# Binder edits against a fibronectin type-III domain protein from Flavobacteriales

The most distinctive feature of this site is a tyrosine in one of the target's loops, an exposed aromatic ring beside a strand that is itself rich in tyrosine. The target is a fibronectin type-III domain-containing protein from Flavobacteriales, and the binder is a 90-residue minibinder. Every structure and every binding outcome on this page was computed; nothing was measured in the lab.

Target sequence: MRIKYIKTIFLFTGLGFLISCGGGSDTPKANLPGTPALTLPIDQETCTDYTVVSSNSAKAQIKFTWATTVYATSYVLVITQAGTTVLNQTLTTTSYDVILDKGKTYSWTITAKNEDGEKTSATRSFTTPGNPIGNYVPYAAVINFNVSSTTSMASLSWVGKDEDSTTSELKYDIEIKKDNVVIQSLTNQTATSIADFAAVLNSTYQIKIKTIDKFGSYSYSVLTYTYQ

Starting binder sequence: QKKTIIKFFFGRGSEEDHEELNELLQEIMEANDLSEEEQQEYYEKIQRILAGRASDKDIDAIVDDIFKDLPDGVEEQIEKMKEVMKELNK

The predicted pose of the binder on its target:
Amino acid sequence: MRIKYIKTIFLFTGLGFLISCGGGSDTPKANLPGTPALTLPIDQETCTDYTVVSSNSAKAQIKFTWATTVYATSYVLVITQAGTTVLNQTLTTTSYDVILDKGKTYSWTITAKNEDGEKTSATRSFTTPGNPIGNYVPYAAVINFNVSSTTSMASLSWVGKDEDSTTSELKYDIEIKKDNVVIQSLTNQTATSIADFAAVLNSTYQIKIKTIDKFGSYSYSVLTYTYQ
Amino acid sequence: QKKTIIKFFFGRGSEEDHEELNELLQEIMEANDLSEEEQQEYYEKIQRILAGRASDKDIDAIVDDIFKDLPDGVEEQIEKMKEVMKELNK
Repeated sequence: MRIKYIKTIFLFTGLGFLISCGGGSDTPKANLPGTPALTLPIDQETCTDYTVVSSNSAKAQIKFTWATTVYATSYVLVITQAGTTVLNQTLTTTSYDVILDKGKTYSWTITAKNEDGEKTSATRSFTTPGNPIGNYVPYAAVINFNVSSTTSMASLSWVGKDEDSTTSELKYDIEIKKDNVVIQSLTNQTATSIADFAAVLNSTYQIKIKTIDKFGSYSYSVLTYTYQ
Repeated sequence: QKKTIIKFFFGRGSEEDHEELNELLQEIMEANDLSEEEQQEYYEKIQRILAGRASDKDIDAIVDDIFKDLPDGVEEQIEKMKEVMKELNK
């Protein structure tokens, strides 16, 4: 009884410690899933490969595909738009069709799972096609126009943005009127500012900026400012 | 120095509808005494709806959400704005 009790206590406690702590070669291998390799849609591009949704022309069916991933028994597809989850779907396949709005930018991941754990892919993004492709108009440029009351020097800059073009792909036409008379007119500019110019006290300025994307879609903004 | 007036136009839809939209937005902004920064936030939200050609149902819901916290007295302008935006999306 003393030998069995002492052996049992030390063996259970010692065996628990020693086996748990020292059993590296005897520890079952964890078969953690690999990182999923994403294939379609292509990262950071407008998706051109879609299926028409005959019942709703504002929608497109997009096929998401990824590679079979080592040790994965299931996958979770998560799709977001502007930080909002659009889809959270558990799958046993490596492809899935999703109906999405046309002309929107989405982000997505695949998480591979098994009993031992999970692994999430890098995040990809893509833009669904418009009808036609590149059918987003650019936002009207945000115009920053200031006149120093000390020097009477005017500064003009602007910020362009588009959902389906990068900022560097935008071009601008600029028209400046003073008291309804054109004083500057520039076309096809890639810059987002012009040289400072002298403003005339008691004059009204109108700034018109046309923003043009790489697909030829455009918008324009108009700012009116009276220097007094 | 005089207050800045901001207008925007897309390369689709009629100029008349754009002028009406800009006038309605200006009325809403003036009625609520919004700063230039606050006005720009509202202009961006409205432009996002039009840039993507949101559905008529989505226009109604999003516009109501955008303006939910503004005081009474602009509801007629907001309803007119929804109809003009639906025309611009055709």

That loop tyrosine is the target's Tyr139. In the starting model, Gln47 and Arg48 on the binder's second helix packed against it, while Glu44 on the same helix formed a salt bridge with the target's Lys161. The binder's first eleven residues ran along the target strand that includes Tyr218, Tyr220, Val222 and Thr224, paired with it backbone to backbone. On the third helix, Asp58 reached the target's Tyr50, Val52 and Lys102.

Each mutant below was built on the best design so far and compared with it.

## 1. Gln1Ser/Lys3His/Phe9Leu

All three edits fell in the binder's N-terminal segment. Gln1 packed on the target's Tyr225 and hydrogen-bonded to it, and Lys3 made only slight contact with Thr224. Phe9, in the strand, packed on Tyr220 and Val222 while its backbone paired with Tyr220.

It seems that Gln1Ser/Lys3His/Phe9Leu, when placed in the best design so far, was unfavorable to predicted binding, so the starting design was kept. Ser1 held both contacts with Tyr225, and His3 grazed Leu223, Thr224 and Tyr225. Leu9 kept its backbone pairing and its packing on Tyr220 but lost Val222. The smaller, non-aromatic side chain at position 9 may have cost some contact, though the three edits were not separated.

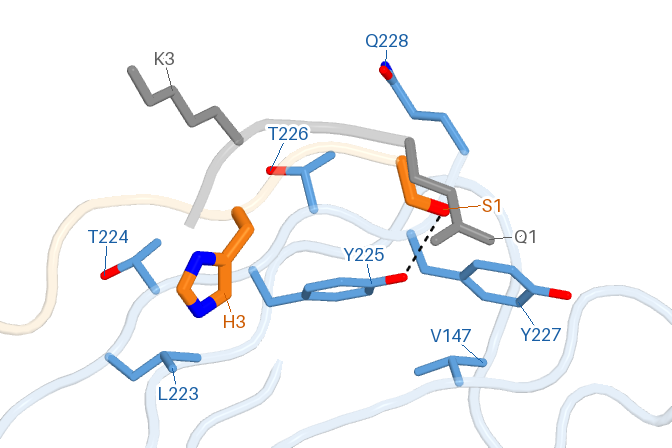
Close-up of Gln1Ser and Lys3His (old side chains gray, new ones orange) near target residues Leu223, Thr224, Tyr225 and Thr226 (blue). Throughout, dashed lines are the polar contacts of just the one model drawn; the description keeps to bonds found in a majority of the models.

## 2. Phe9Leu/Arg48Trp/Arg53Asn

Here Phe9Leu appeared again, with two edits at the helix 2 end of the interface. Phe9 packed on the target's Tyr220 and Val222, Arg48 packed on Tyr139, and Arg53, in the loop after the helix, scarcely met Asn131.

Introducing Phe9Leu/Arg48Trp/Arg53Asn into the binder was predicted to lower its affinity for the target, and the starting design stayed in place. Leu9 again lost Val222. Trp48 had only faint contact with Tyr139 and Glu163, while Asn53 gained packing on Tyr136 and Glu163 and a hydrogen bond to Glu163. The salt bridge from the binder's Glu44 to Lys161 disappeared. Tryptophan is large and aromatic but carries no charge to offer Glu163, which may be part of the reason.

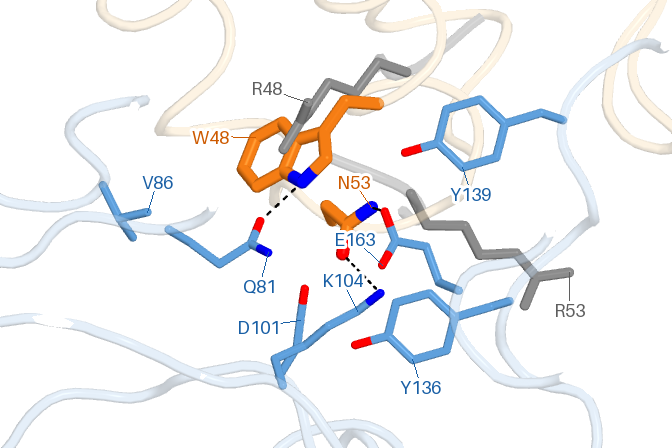
Close-up of Arg48Trp and Arg53Asn near target residues Tyr136, Tyr139 and Glu163.

## 3. Gln1Asn/Phe9Tyr/Ala51Ile

This mutant changed both ends of the interface. Gln1 held Tyr225 by packing and a hydrogen bond, and Phe9 packed on Tyr220 and Val222. Ala51, on helix 2, lightly touched the target's Asn135, Tyr136 and Val137.

Binding of this binder to the target, given Gln1Asn/Phe9Tyr/Ala51Ile, was predicted to rise by a wide margin. All three edits were carried forward. Ile51 now packed on Tyr136, Val137, Tyr139 and Glu163, and its backbone paired with Val137. Tyr9 kept everything Phe9 had, whereas Asn1 was left with weak contact to Thr226 and Gln228. The larger hydrophobic side chain at position 51 is the likeliest contributor, since it added the most contact, but no mutant tested it alone.

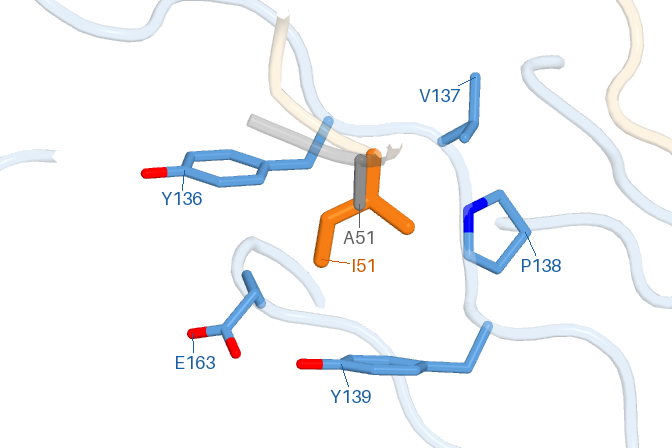
Close-up of Ala51Ile near target residues Tyr136, Val137, Tyr139 and Glu163, with the old binder laid onto the new pose.

## 4. Lys2Glu/Tyr9Ile/Gln47Glu

In the best design so far, Lys2 packed on the target's Tyr225. Tyr9 paired with Tyr220 through its backbone and packed on Tyr220 and Val222. Gln47 packed on Tyr139, and its side chain hydrogen-bonded to the backbone of Ala140.

Where Lys2Glu/Tyr9Ile/Gln47Glu was made, this binder's predicted affinity slipped badly, and the edits were dropped. Ile9 lost Val222, as Leu9 had. Glu47 kept its predecessor's contacts, and Glu2 exchanged its packing on Tyr225 for backbone pairing with Thr226. Elsewhere the backbone pairings of Lys3 and Ile5 were lost, as was Glu44's salt bridge with Lys161. An aliphatic residue at position 9 probably covers less of the target than an aromatic one, but that alone may not account for so large a drop.

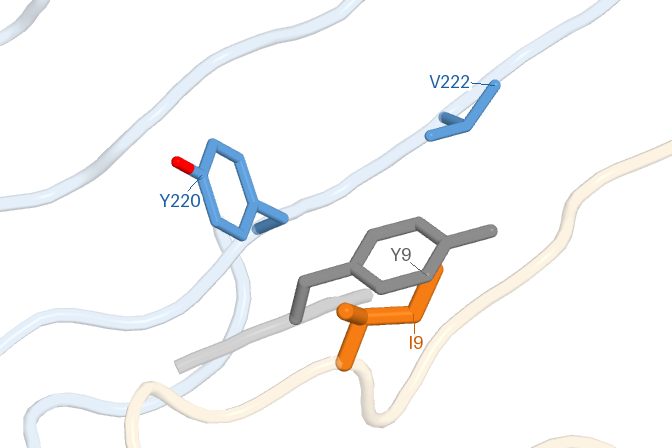
Close-up of Tyr9Ile near target residues Tyr220 and Val222.

## 5. Ile6Leu/Gly52Leu/Asp58Glu

Ile6 brushed the target's Val222 and Leu223, and Gly52, near the end of helix 2, brushed Tyr136. Asp58 did more: it hydrogen-bonded to Tyr50, packed on Val52 and formed a salt bridge with Lys102.

Judged against the best design so far, Ile6Leu/Gly52Leu/Asp58Glu was predicted to confer improved binding to the target, and it became the new best. Leu6 packed on Ile143 and Ser221, and Leu52 on Ser57, Ala58, Tyr136 and Glu163. Glu58 kept all of Asp58's contacts and added packing on Tyr50. Asn1 now packed on Tyr225 and Tyr227, although Lys2 and Thr4 each lost a packing contact. A side chain where glycine had none plausibly helped, but the edits share the credit.

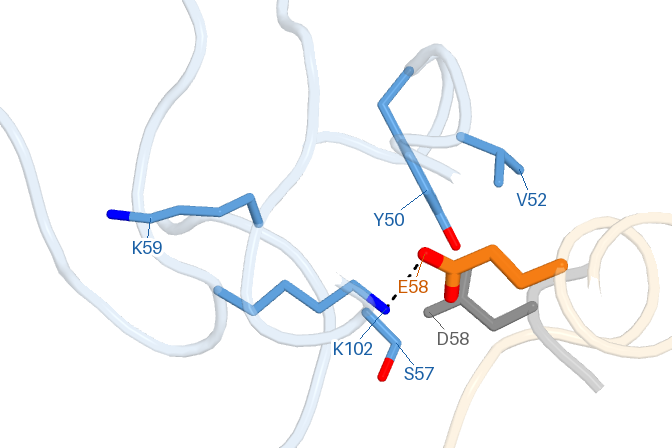
Close-up of Asp58Glu near target residues Tyr50, Val52 and Lys102.

## 6. Lys7Met/Phe8Leu/Glu58Asp

Lys7 paired with the target's Val222 through its backbone. Its neighbor Phe8 had only light contact with Ala140, Tyr220 and Ser221. Glu58 held Tyr50, Val52 and Lys102.

It seems that Lys7Met/Phe8Leu/Glu58Asp, when placed in the best design so far, was highly unfavorable to predicted binding, and the best design did not change. Met7 lost the pairing with Val222, Leu8 stayed peripheral, and Asp58 had no lasting contact with the target. Leu6 also came away from Ile143 and Ser221. Because aspartate had held the same three target residues in the starting design, its shorter side chain cannot be the whole explanation; the loss of strand pairing may matter as much.

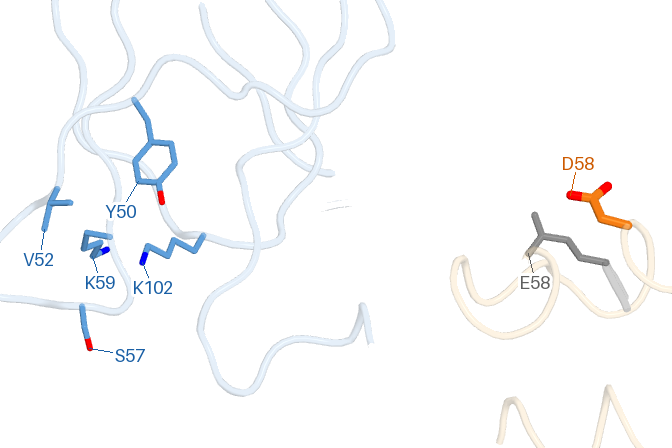
Close-up of Glu58Asp near target residues Tyr50, Val52 and Lys102.

## 7. Lys2Gly/Thr4Ile/Lys7Glu

All three edits lay along the segment that pairs with the target strand. Lys2 paired with Thr226, Thr4 paired with Thr224 and packed on it, and Lys7 paired with Val222, each pairing running backbone to backbone.

Introducing Lys2Gly/Thr4Ile/Lys7Glu into the binder was predicted to keep its affinity for the target about the same, and the edits were not carried forward. Ile4 packed on Leu223 and Tyr225, while Ile5 took over the pairing with Thr224. Glu7 kept its pairing with Val222. Against this, Gly2 made little contact and Asn1 lost Tyr227 and Gln228. The gains and losses may simply have offset each other.

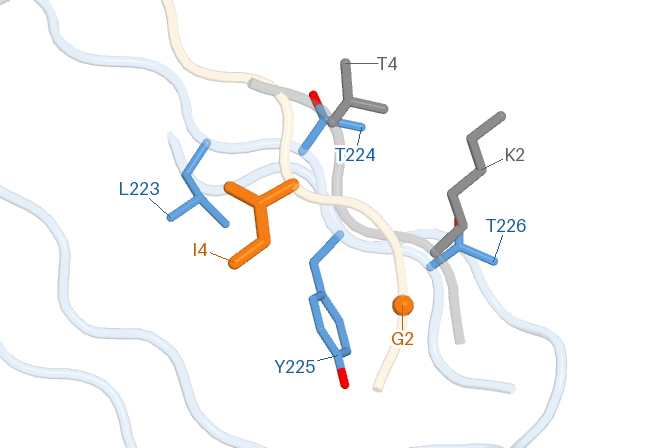
Close-up of Lys2Gly and Thr4Ile near target residues Leu223, Thr224, Tyr225 and Thr226, with the old binder laid onto the new pose.

## 8. Thr4Ile/Lys7Glu/Asp56Glu

Two of these edits were repeated from the previous mutant. Thr4 paired with and packed on the target's Thr224, Lys7 paired with Val222, and Asp56, at the start of helix 3, had no lasting contact with the target.

Binding of this binder to the target, given Thr4Ile/Lys7Glu/Asp56Glu, was predicted to stay roughly level, and the best design so far was retained. Ile4 packed on Leu223, Ile5 again took up the pairing with Thr224, and Glu7 preserved its own. Glu56 remained clear of the target. Position 7 appears to contribute mainly through its backbone, which would explain why reversing its charge mattered so little.

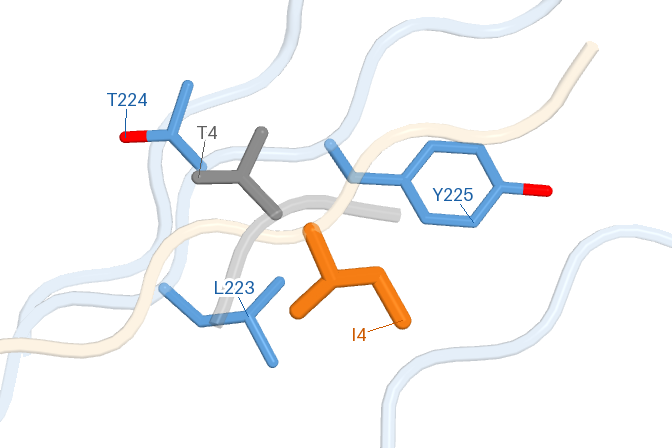
Close-up of Thr4Ile near target residues Leu223, Thr224 and Tyr225.

## 9. Asn1Leu/Glu58Trp/Ile62Ser

Asn1 packed on the target's Tyr225 and Tyr227, and its side chain hydrogen-bonded to the backbone of Gln228. Glu58 held Tyr50, Val52 and Lys102. Ile62, further along helix 3, packed on Val52 and Ser57.

Where Asn1Leu/Glu58Trp/Ile62Ser was made, this binder's predicted affinity slipped by a large amount, and the edits were abandoned. The model gave no trustworthy placement of the mutant on the target, so its new contacts cannot be read. Tryptophan has no negative charge to pair with Lys102, and serine is smaller and more polar than isoleucine; either could have weakened the helix 3 contact.

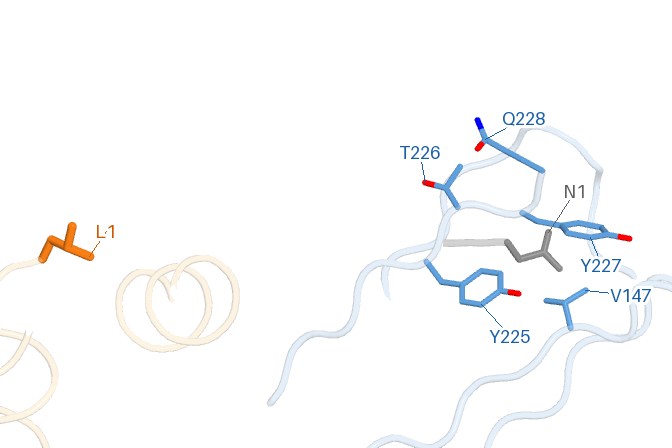
Close-up of Asn1Leu near target residues Tyr225, Tyr227 and Gln228, with the mutant laid onto the earlier design's pose.

## 10. Glu15Gln/Arg48His/Ile51Thr

Glu15, on the first helix, only skimmed the target's Tyr220. Arg48 packed on Tyr139, hydrogen-bonded to Asn56 and formed a salt bridge with Glu163. Ile51 packed on Tyr136, Val137 and Tyr139, and its backbone hydrogen-bonded to Asn131.

Judged against the best design so far, Glu15Gln/Arg48His/Ile51Thr was predicted to confer greatly diminished binding to the target, and none of it was kept. His48 still packed on Tyr139 and hydrogen-bonded to Tyr139 and Glu163. Thr51 packed on Val137 alone, and Gln15 lost touch with the target. Threonine is smaller and more polar than isoleucine, which probably suits this partly aromatic patch less well.

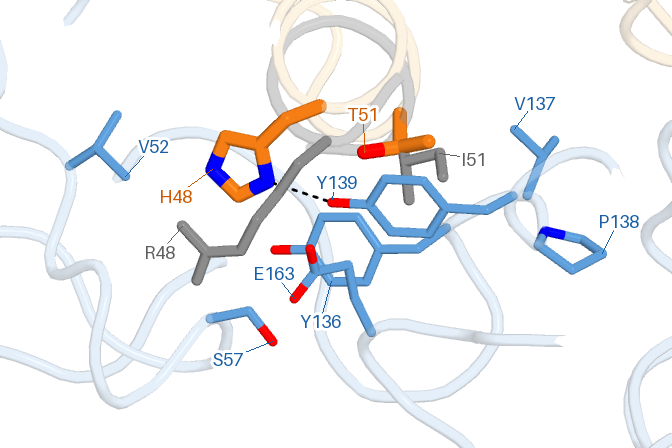
Close-up of Arg48His and Ile51Thr near target residues Tyr136, Val137, Tyr139 and Glu163.

## 11. Lys2Glu/Tyr9Pro/Leu52Met

Lys2 paired with the target's Thr226 through its backbone. Tyr9 paired with Tyr220 and packed on Tyr220 and Val222. Leu52 packed on Ser57, Ala58, Tyr136 and Glu163.

It seems that Lys2Glu/Tyr9Pro/Leu52Met, when placed in the best design so far, was strongly unfavorable to predicted binding, and the design reverted. The predicted placement was too uncertain for any new contact to be trusted. Proline fits poorly into a paired strand, so Tyr9Pro is a plausible cause, though not an isolated one.

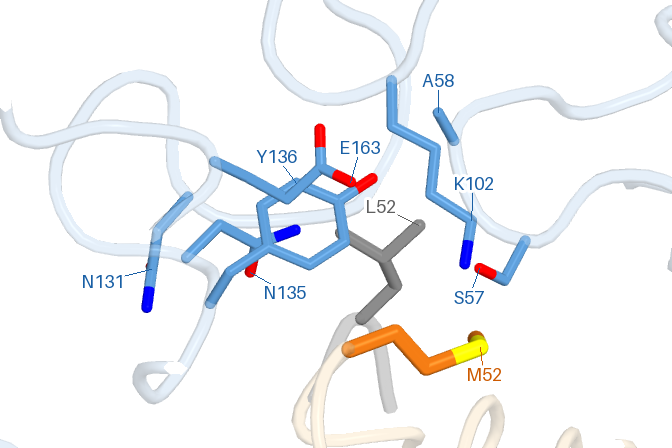
Close-up of Leu52Met near target residues Ser57, Ala58, Tyr136 and Glu163.

## 12. Leu6Trp/Phe8Arg/Ile51Leu

Leu6 packed on the target's Ile143 and Ser221, and Phe8 lay lightly against Ala140, Tyr220 and Ser221. Ile51 packed on Tyr136, Val137 and Tyr139, with its backbone hydrogen-bonded to Asn131.

Introducing Leu6Trp/Phe8Arg/Ile51Leu into the binder was predicted to lower its affinity for the target sharply, and the best design so far was left as it was. Again the model could not settle on a dependable pose. There are therefore no contacts to explain the result or to show which edit was responsible.

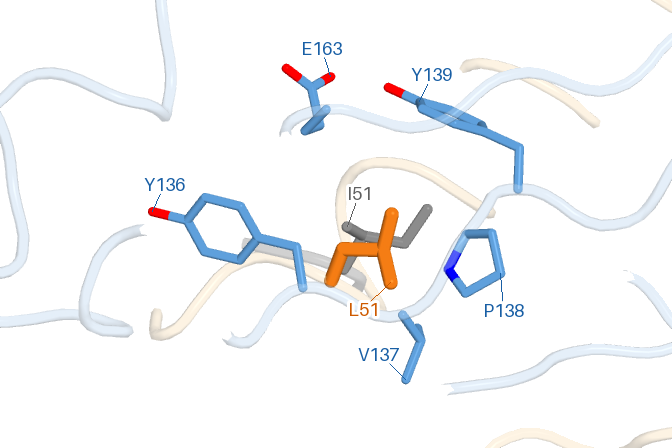
Close-up of Ile51Leu near target residues Tyr136, Val137 and Tyr139, with the mutant laid onto the earlier design's pose.

## 13. Lys7Asp/Phe8Tyr/Arg48Leu

Lys7 paired with the target's Val222, and Phe8 sat loosely near Ala140, Tyr220 and Ser221. Arg48 combined packing on Tyr139, a hydrogen bond to Asn56 and a salt bridge with Glu163.

Binding of this binder to the target, given Lys7Asp/Phe8Tyr/Arg48Leu, was predicted to drop steeply, and the edits were discarded. Asp7 lost its pairing with Val222, and Tyr8 hardly met Ser219. Leu48 packed on Glu163 but no longer on Tyr139. Asn1 and Lys2 also lost contacts at the far end of the strand. Leucine has no charge with which to answer Glu163, a likely part of the loss alongside the broken pairing.

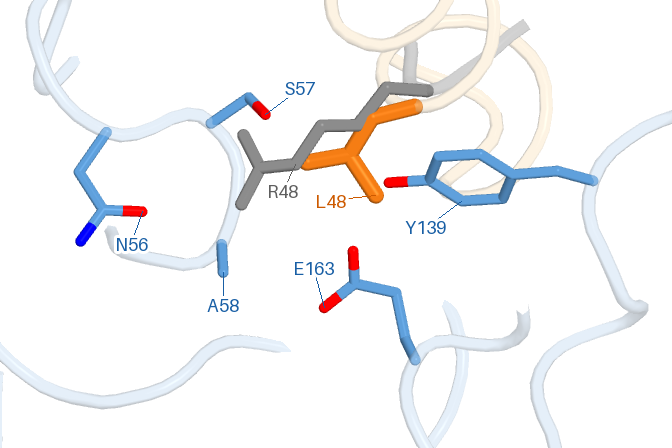
Close-up of Arg48Leu near target residues Asn56, Tyr139 and Glu163.

## 14. Gln47His/Arg48Glu/Ala54Asn

Gln47 packed on the target's Tyr139 and hydrogen-bonded through its side chain to the backbone of Ala140. Arg48 held Asn56, Tyr139 and Glu163, and Ala54, in the loop before helix 3, came close to Lys102 without engaging it.

Where Gln47His/Arg48Glu/Ala54Asn was made, this binder's predicted affinity slipped far below that of the best design so far, which was kept. His47 packed on Tyr139 and Ala140, and Asn54 gained a hydrogen bond to Lys102. Glu48 still packed on Tyr139, and its backbone hydrogen-bonded to Ser57, but the salt bridge with Glu163 was gone, as was Glu44's with Lys161. Placing a negative charge near the target's Glu163 probably caused repulsion.

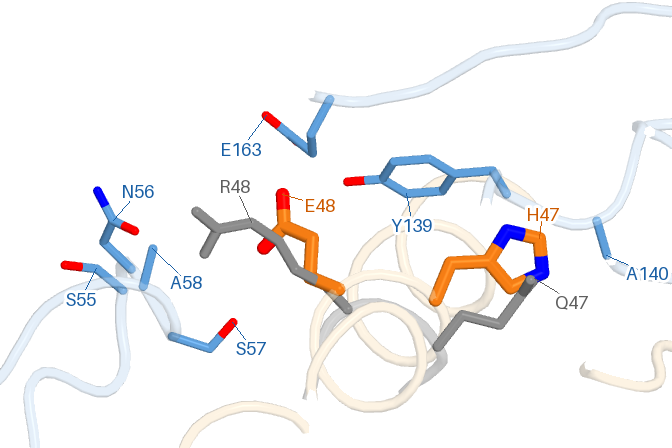
Close-up of Gln47His and Arg48Glu near target residues Asn56, Ser57, Tyr139, Ala140 and Glu163.

## 15. Lys3Glu/Leu6Met/Ile51Tyr

Lys3 packed on the target's Leu223 and Tyr225, and Leu6 on Ile143 and Ser221. Ile51 packed on Tyr136, Val137 and Tyr139, and its backbone hydrogen-bonded to Asn131.

Judged against the best design so far, Lys3Glu/Leu6Met/Ile51Tyr was predicted to confer much poorer binding to the target, and it was set aside. Tyr51 gained packing on Glu163 and hydrogen bonds to Asp162 and the backbone of Glu163. Met6 kept Ile143 but lost Ser221, and Glu3 paired with Thr226. The whole binder shifted on the target, and Asn1 lost Tyr225 and Tyr227. The larger tyrosine may have forced some of that shift, but the contacts do not settle the matter.

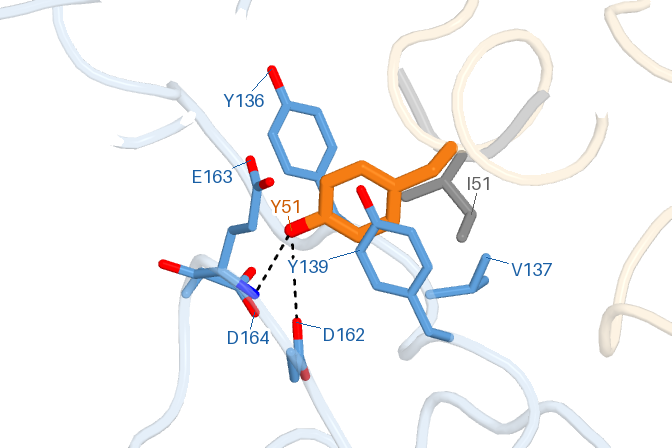
Close-up of Ile51Tyr near target residues Tyr136, Val137, Tyr139, Asp162 and Glu163, with the old binder laid onto the new pose.

## The final design

The overall best was the mutant from section 5, which carries Gln1Asn, Ile6Leu, Phe9Tyr, Ala51Ile, Gly52Leu and Asp58Glu relative to the start. It was predicted to bind far better than the starting design.

Final binder sequence: NKKTILKFYFGRGSEEDHEELNELLQEIMEANDLSEEEQQEYYEKIQRILILRASDKEIDAIVDDIFKDLPDGVEEQIEKMKEVMKELNK

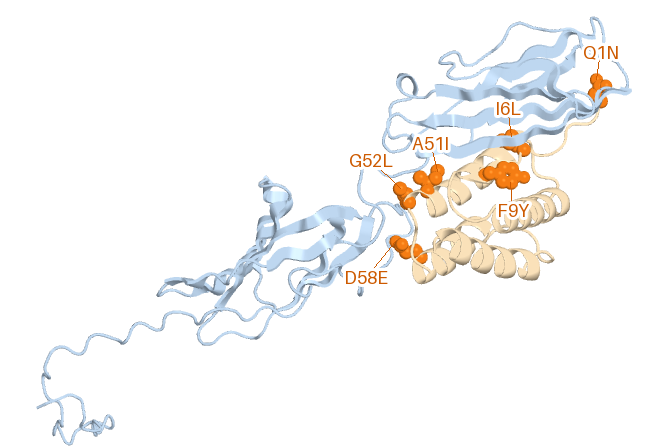
The whole final complex, with the target in pale blue, the binder in pale orange and the side chains that differ from the start shown as orange spheres.

## What this target wants from a binder

The predictions favor a binder strand that stays paired with the target's 218–226 stretch. Position 7 tolerated glutamate twice while its pairing with Val222 held; the methionine and aspartate mutants lost that pairing and fared much worse, though in company with other edits. Position 9 favors an aromatic side chain over Tyr220 and Val222, since every mutant with leucine, isoleucine or proline there did worse. Position 4 accepted threonine or isoleucine.

On helix 2, position 48 favors arginine, which can lie against Tyr139 and pair with Glu163. Tryptophan, histidine, leucine and glutamate all appeared in weaker mutants, and a negative charge there looks especially unsuitable. Position 51 favors isoleucine against Tyr136, Val137 and Tyr139; threonine, leucine and tyrosine all came with large predicted losses. Leucine at positions 6 and 52 belonged to the best design, but its separate value was never tested.

On helix 3, an acidic residue at position 58 suits Tyr50 and Lys102. Glutamate was in the best design, and aspartate made similar contacts in the start but not in a later mutant. What the predictions advise against is breaking the strand pairing, putting a negative charge beside Glu163, or trading the hydrophobic contact at position 51 for a smaller polar residue. Most edits were tested in groups, so these remain preferences rather than rules.